# Tuning a helical minibinder against a DUF4168 protein

The starting design is a 93-residue minibinder whose two helices lie against a DUF4168 domain-containing protein from Flavobacteriaceae. Every structure and binding outcome here is computed, reflecting a prediction model's view of the interface rather than a measurement.

Target sequence: MKKIVLAVLFMLTATVTFGQNKWQQKKIDYFVEAAAKEFKLDKKQTNKLLKVRATYFLEYMEIVKKAKSGAITPEEKKSQINAHNQKFNANLKAITGTDNVQPFLVRMRDELKNVK

Starting binder: SDLRILIRIVQILQIIVKITITILKIIEAELERRLKKAKKRSGPGKMTDEQRDLEEAIMLVDGGISILEAVFEQLQKNEKFLKRLLKEEEANS

Predicted structure:
Amino acid sequence: MKKIVLAVLFMLTATVTFGQNKWQQKKIDYFVEAAAKEFKLDKKQTNKLLKVRATYFLEYMEIVKKAKSGAITPEEKKSQINAHNQKFNANLKAITGTDNVQPFLVRMRDELKNVK
Amino acid sequence: SDLRILIRIVQILQIIVKITITILKIIEAELERRLKKAKKRSGPGKMTDEQRDLEEAIMLVDGGISILEAVFEQLQKNEKFLKRLLKEEEANS
Repeated sequence: MKKIVLAVLFMLTATVTFGQNKWQQKKIDYFVEAAAKEFKLDKKQTNKLLKVRATYFLEYMEIVKKAKSGAITPEEKKSQINAHNQKFNANLKAITGTDNVQPFLVRMRDELKNVK
Repeated sequence: SDLRILIRIVQILQIIVKITITILKIIEAELERRLKKAKKRSGPGKMTDEQRDLEEAIMLVDGGISILEAVFEQLQKNEKFLKRLLKEEEANS
């Protein structure tokens, strides 16, 4: 009986971790696929954007966690997120070779809410 | 008998998880409604602090729902497995 209980608990714990990683990856993949279509990215550009977008997502979540824990103030959170977004926008422009990325980013803000 | 208790616990957890998902979906719908109103007030192209806070909250609630839906599905699999073990135990006694 105790071994069966431990197996069930292990499966549930693994499911939580796996589910979080899967949720994040769906959002990242959607963004990268949409960018590849919008900017006609080749495989090299797409793979680079995948890495840059994944890093952006993780770092954004870290800033949010610091703010919720009280490690940074609301003013520091706003400043860090603004700087973080500017860094990502510059990386996106460099990868795509175009300065006109803002309409795409505005569209993605709305579309990413619907990715489940 | 011990399997029956564990099955009951897994069933109760399913109910709790489903209720939590339902509450989060209601919260997400309200947050989306507030975001829509905030966008109308400020006009196109302007991103306010209120809009950023709402988008962040929606993202966090969405992540919670996705994880809990996976947990609910795993609990259903666990229930089926435990019921199969119970059927085997009762057939041998």

Binder helix 2 makes most of the contacts, running from the target's Lys77 and Lys78, past Tyr60 and Trp23, to a greasy stretch around Leu12. Helix 1 touches the target's Met1, Asp110 and Lys116. This design is the first running best.

## 1. L60F + S66M

Problem: Binder Leu60 rests on target Met61, and binder Ser66 on target Trp23. What does L60F + S66M do to engagement?

Solution: Engagement is predicted to weaken. The variant has no reliable pose, so contacts cannot show whether either larger side chain crowds the interface.

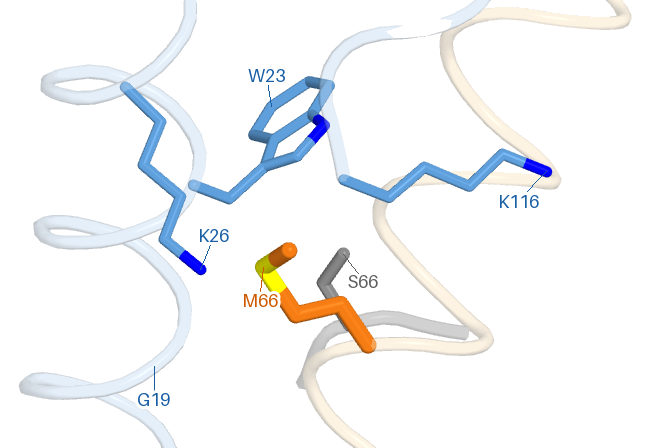
S66M near target Trp23 and Lys26, with the old side chain gray, the new one orange and target residues blue. The close-ups each come from a single predicted structure, whose polar contacts are dashed; only those that persist from model to model count as bonds in the text.

## 2. D2E + G63D

Problem: Binder Asp2 touches target Met1, while binder Gly63 grazes target Trp23. Would D2E + G63D make a better binder?

Solution: No, the prediction is a far worse one, with no dependable placement. A carboxylate beside the tryptophan ring may be costly, though neither swap is tested alone.

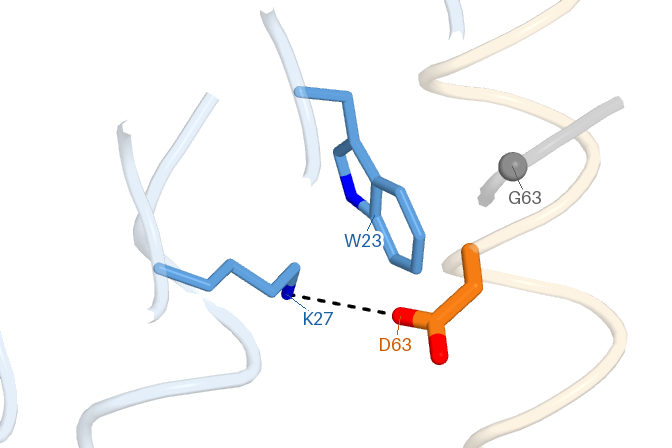
G63D beside target Trp23 and Lys27.

## 3. E32M + R52M

Problem: Binder Glu32 has no steady partner, and binder Arg52 sits near the like-charged target Lys78. Is E32M + R52M a stronger binder?

Solution: Yes, it is predicted to be far stronger and becomes the running best. Met32 lies against target Lys113, Met52 skims target Ile81 and Asn82, and binder Glu55 gains a salt bridge to Lys113. Relieving repulsion and covering the lysine's hydrocarbon stem may both help.

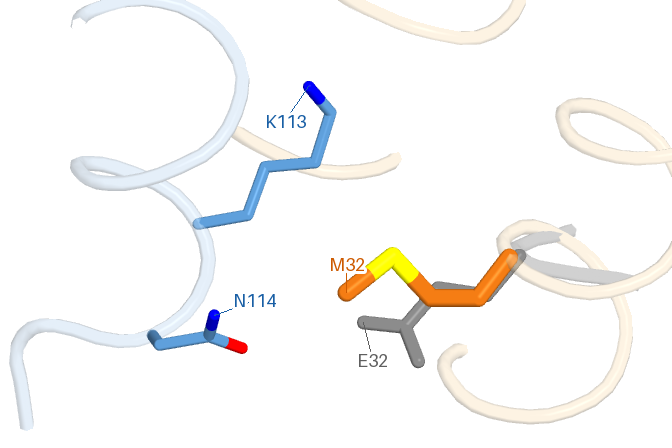
E32M beside target Lys113 and Asn114.

## 4. M59L + D62G + L82F

Problem: Binder Met59 nestles among target Trp23, Tyr60 and Met61. Binder Asp62 hydrogen-bonds to Trp23 and pairs with target Lys27, while binder Leu82 brushes target Ile4. How does M59L + D62G + L82F fare?

Solution: It fares far worse in the model. Leu59 trades Met61 for target Lys27 and Phe57, Gly62 loses both polar links, and Phe82 meets target Ile4 and Val8. The added packing apparently cannot offset the disruption around Trp23.

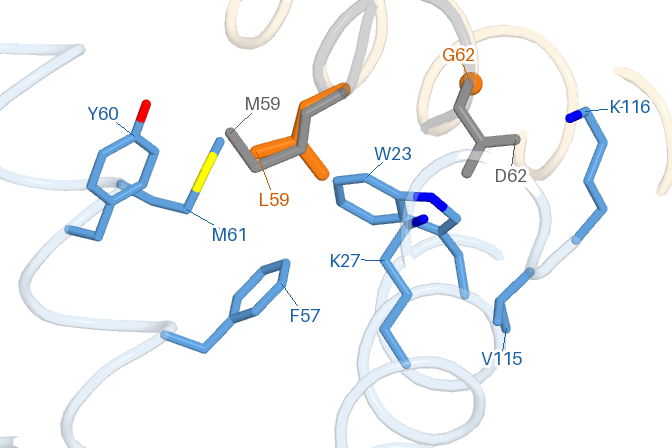
M59L and D62G among target Trp23, Lys27, Phe57 and Tyr60.

## 5. L6W + K39Y + D62T

Problem: The binder's Leu6 touches target Val5, its Lys39 pairs with target Asp110, and its Asp62 holds target Trp23 and Lys27. How should L6W + K39Y + D62T affect engagement?

Solution: Expect much weaker engagement. No trustworthy pose emerges, but removing two charges that formed salt bridges is a plausible cause.

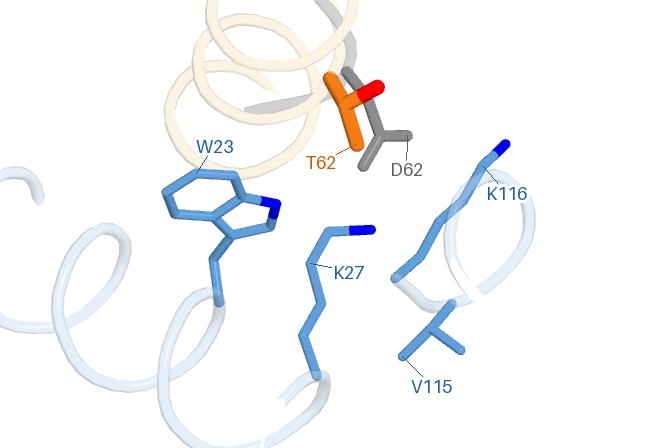
D62T near target Trp23, Lys27 and Lys116.

## 6. E56Q + Q74Y

Problem: Binder Glu56 hydrogen-bonds to the target's Tyr60, touches its Val64 and pairs with its Lys77. Binder Gln74 lies on target Met11, Leu12 and Thr15, hydrogen-bonding to the last. Would ordering E56Q + Q74Y improve binding?

Solution: No, computed binding is far worse, and the pose is uncertain. Gln56 cannot form a salt bridge and tyrosine may fit poorly at 74, but their effects cannot be separated.

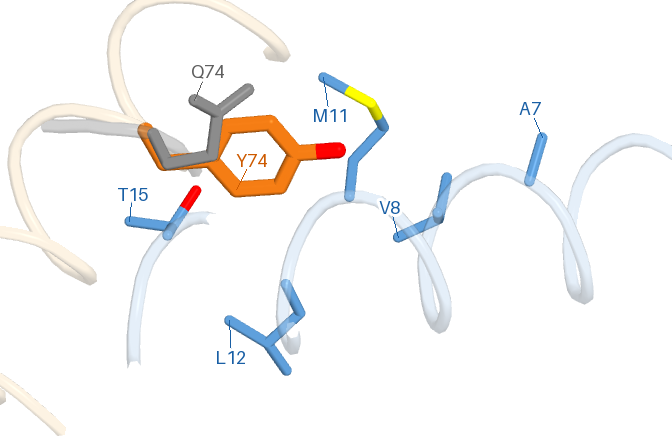
Q74Y beside target Met11, Leu12 and Thr15.

## 7. L3D + E28D + M47K

Problem: In the binder, Leu3 touches target Met1, Glu28 lacks a steady contact, and loop residue Met47 leans on target Arg109. Does L3D + E28D + M47K bind more strongly?

Solution: No, it is predicted to be far weaker, without a settled pose. An acid beside the greasy Met1 and a lysine beside the positive Arg109 could both be mismatches.

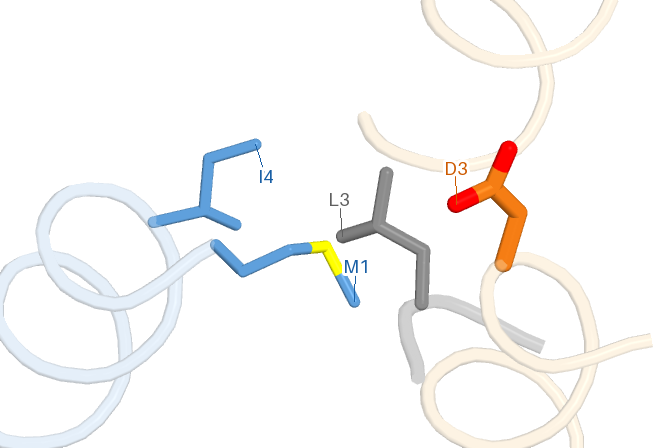
L3D near target Met1 and Ile4.

## 8. E56K + S66N

Problem: Binder Glu56 engages target Tyr60, Val64 and Lys77, and binder Ser66 sits against target Trp23. How does E56K + S66N compare with the running best?

Solution: It fares far worse in prediction and cannot be placed reliably. Lys56 may repel Lys77, while asparagine may be awkward against the tryptophan.

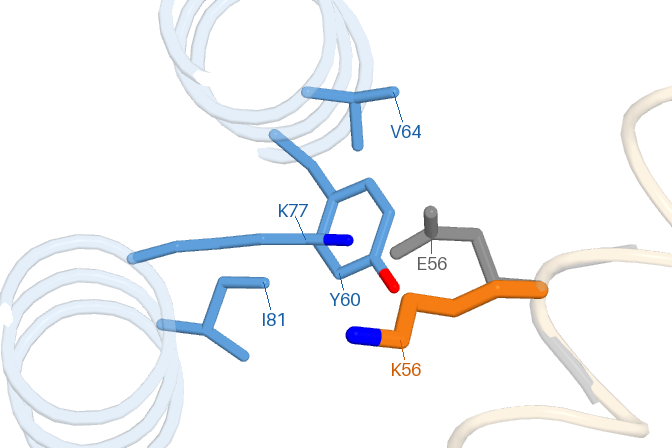
E56K, laid onto the earlier design's pose, near target Tyr60, Val64 and Lys77.

## 9. D2E + M59H

Problem: Binder Asp2 contacts target Met1, and binder Met59 contacts target Trp23, Tyr60 and Met61. What follows for engagement from D2E + M59H?

Solution: Modelled engagement drops sharply. Glu2 still reaches Met1, but His59 exchanges Tyr60 and Met61 for target Phe57, and binder Glu56 loses its hydrogen bond. A rigid, polar ring probably fills this hollow less well than flexible methionine, although D2E may contribute.

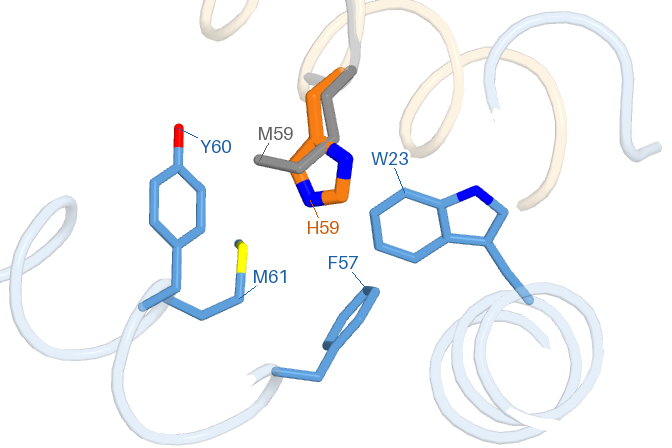
M59H among target Trp23, Phe57, Tyr60 and Met61.

## 10. L35E + V71W + Q74Y

Problem: Binder Leu35 leans on target Lys113. Binder Val71 grazes target Leu12, Thr15 and Val16, near where binder Gln74 hydrogen-bonds to Thr15. Would L35E + V71W + Q74Y be an upgrade?

Solution: No, it is expected to bind far worse. Glu35 pairs with Lys113, and Trp71 covers Thr15 and Val16 while bonding to Leu12's backbone. However, Tyr74 loses Thr15, and binder Leu3 and Leu85 lose their contacts. The two big rings may push the helices out of register.

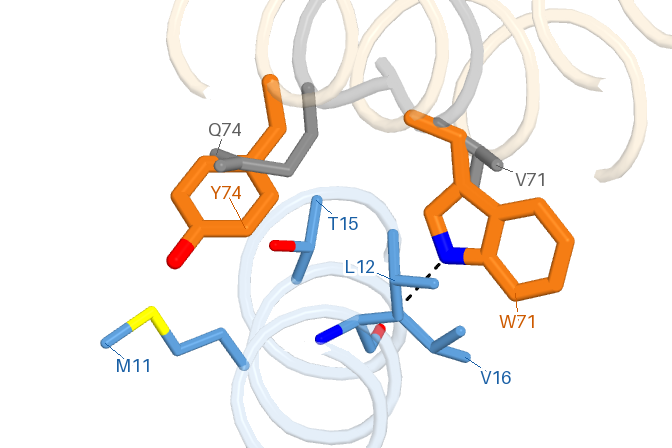
Q74Y and V71W against target Met11, Leu12, Thr15 and Val16.

## 11. L35Q + K39G + L75F

Problem: Binder Leu35, Lys39 and Leu75 meet target Lys113, Asp110 and Leu12, respectively. Is L35Q + K39G + L75F stronger?

Solution: No, predicted binding is much weaker. Gln35 hydrogen-bonds to Lys113 and Phe75 keeps Leu12, but Gly39 gives up the Asp110 salt bridge. Binder Glu55 also loses its salt bridge, and binder Glu56 its hydrogen bond. Those losses may matter, as may glycine's tendency to loosen helices.

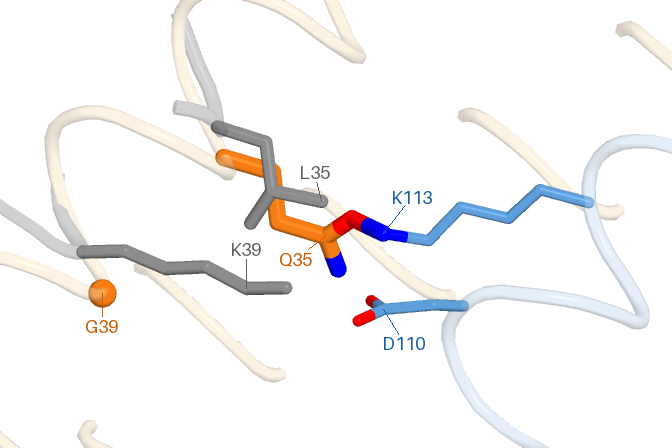
L35Q and K39G beside target Asp110 and Lys113.

## 12. M32Y + Q74R

Problem: Binder Met32 covers target Lys113, and binder Gln74 fits against target Met11, Leu12 and Thr15. How does M32Y + Q74R do?

Solution: It does far worse computationally, with no convincing pose. Arginine's charge may be unwelcome on this largely nonpolar stretch, though Tyr32 could share the blame.

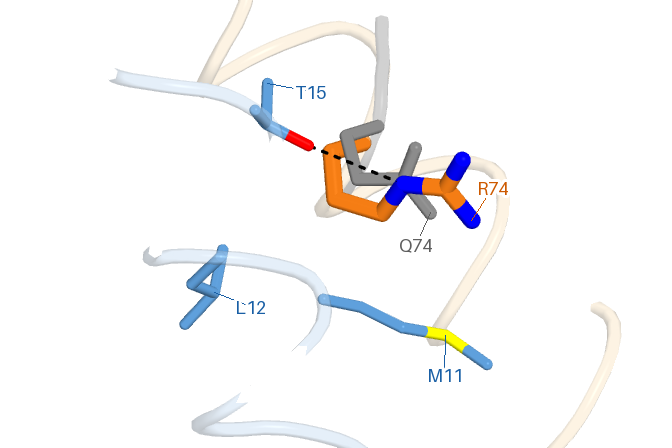
Q74R beside target Met11, Leu12 and Thr15.

## 13. L3V + M52L + N78F

Problem: Binder Leu3 touches target Met1. Binder Met52 skims target Ile81 and Asn82, and binder Asn78 skims target Val8, Met11 and Leu12. What should L3V + M52L + N78F mean for engagement?

Solution: Weaker engagement is predicted. Phe78 settles on Val8 and Met11, but Val3 loses Met1 and Leu52 only brushes target Arg109. Despite gains elsewhere, binder Met59 and Gln74 shed some packing, which suggests a poorer overall fit.

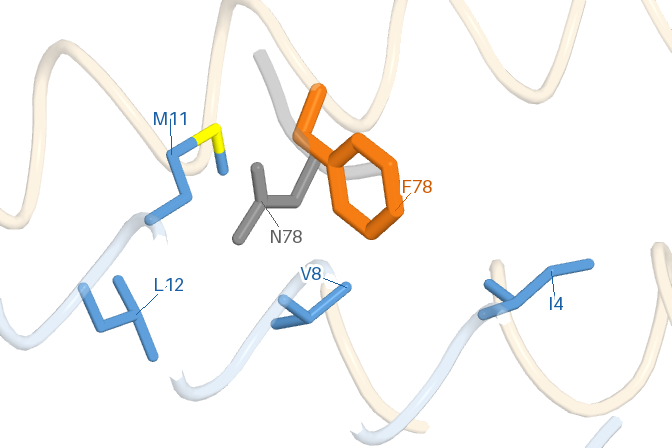
N78F near target Val8, Met11 and Leu12.

## 14. L60D + G63Q + I67V

Problem: On the binder, Leu60 meets target Met61 and Val64, Gly63 grazes target Trp23, and Ile67 meets target Val16 and Gln20. Would L60D + G63Q + I67V deliver a better binder?

Solution: No, the prediction is a roughly equivalent one, so the running best stays. Asp60 pairs with target Lys68, Gln63 lies on Trp23, and Val67 adds target Gly19. These gains may balance the loss of leucine's packing and of binder Glu56's hydrogen bond.

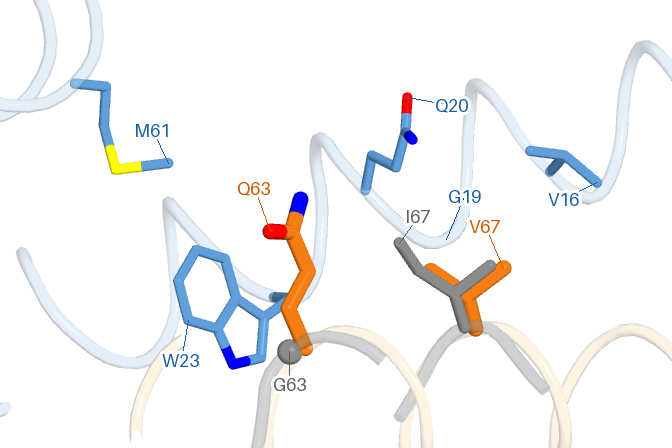
I67V and G63Q near target Val16, Gly19, Gln20 and Trp23.

## 15. L6F + I67V

Problem: Binder Leu6 touches target Val5, and binder Ile67 touches target Val16 and Gln20. Is L6F + I67V a stronger binder?

Solution: Yes, it is modelled as stronger, and both swaps carry forward. Phe6 spreads across target Met1, Ile4, Val5 and Val8, and Val67 keeps isoleucine's partners, though binder Leu3 and Leu35 lose contact. Wider hydrophobic coverage is a likely reason, but neither swap is isolated.

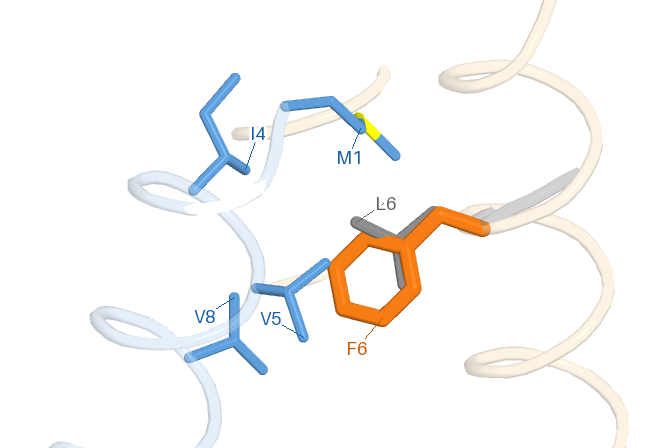
L6F against target Met1, Ile4, Val5 and Val8.

## 16. M52R + E56K + D62A

Problem: Binder Met52 lies near target Ile81, binder Glu56 pairs with target Lys77, and binder Asp62 links to target Trp23, Lys27 and Lys116. How does M52R + E56K + D62A fare?

Solution: It is predicted to fare far worse, and its placement is unresolved. Each swap makes the binder more positive opposite a lysine-rich surface, probably replacing attraction with repulsion.

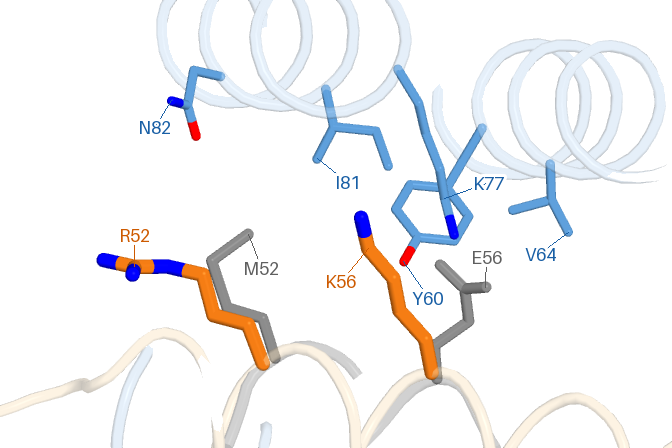
E56K and M52R, laid onto the earlier design's pose, near target Tyr60, Lys77 and Ile81.

## 17. M47Y + E55D + E56V

Problem: Binder Met47 and Glu55 rest on target Arg109, with Glu55 also pairing with target Lys113 and sitting near the like-charged target Asp110. Binder Glu56 engages target Tyr60, Val64 and Lys77. What does M47Y + E55D + E56V do to engagement?

Solution: Engagement is predicted to strengthen, and all three swaps are kept. Tyr47 and Asp55 stay on Arg109, and the shorter Asp55 retains Lys113 without approaching Asp110. Val56 gives up the polar links but sits against Tyr60 and Val64, while binder Met52 settles onto target Lys78 and Ile81. Reduced repulsion and closer packing may together outweigh the lost bonds.

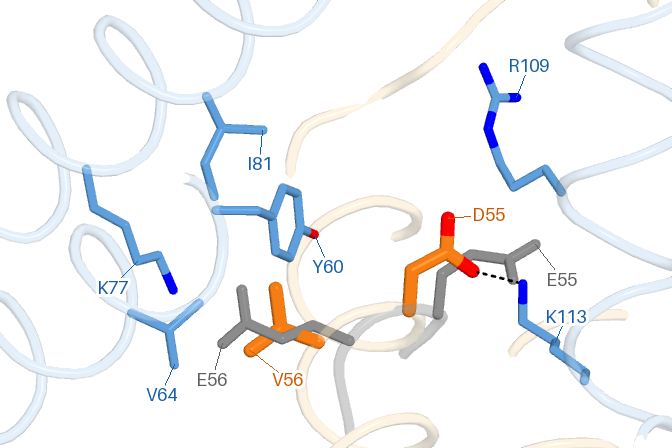
E56V and E55D among target Tyr60, Val64, Arg109 and Lys113.

## What this target wants

The best design overall is variant 17, which carries L6F + E32M + M47Y + R52M + E55D + E56V + I67V and is predicted to bind far better than the start.

Final binder: SDLRIFIRIVQILQIIVKITITILKIIEAELMRRLKKAKKRSGPGKYTDEQMDLDVAIMLVDGGISVLEAVFEQLQKNEKFLKRLLKEEEANS

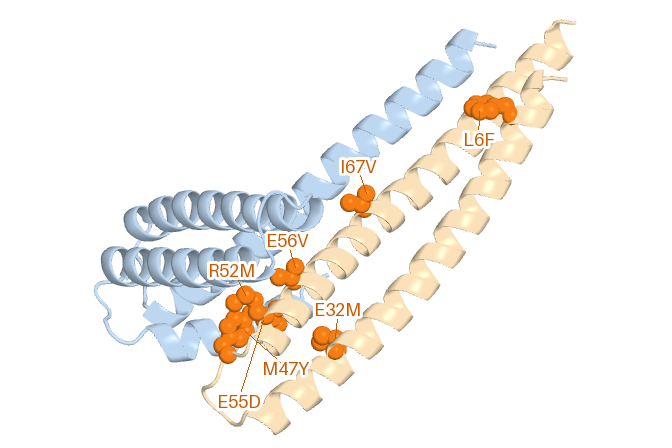
The final complex, with the target pale blue, the binder pale orange and side chains that differ from the start as orange spheres.

Because the swaps come in groups, preferences at single positions are inferences. At the center, the predictions favor a flexible methionine at binder position 59, among target Trp23, Tyr60 and Met61, and an aspartate at 62 to link target Trp23, Lys27 and Lys116. Every variant that replaces either ranks far lower.

Along the target's greasy first helix, they favor binder Phe6 for broad coverage, supported by Leu3, Val67 and Leu75, with Gln74 supplying a hydrogen bond. Around the target's charged patches, they favor binder Met32, Tyr47 and Met52 against lysine and arginine stems, plus salt bridges from binder Lys39 and Asp55. Binder position 56 can do without its acid when valine supplies the packing.

The predictions argue against positive charge at binder positions 52 and 56, tyrosine or arginine at 74, and possibly anything larger than serine at 66. They also disfavor variants that add bulky rings while giving up the contacts made by binder Met59, Asp62 or Gln74.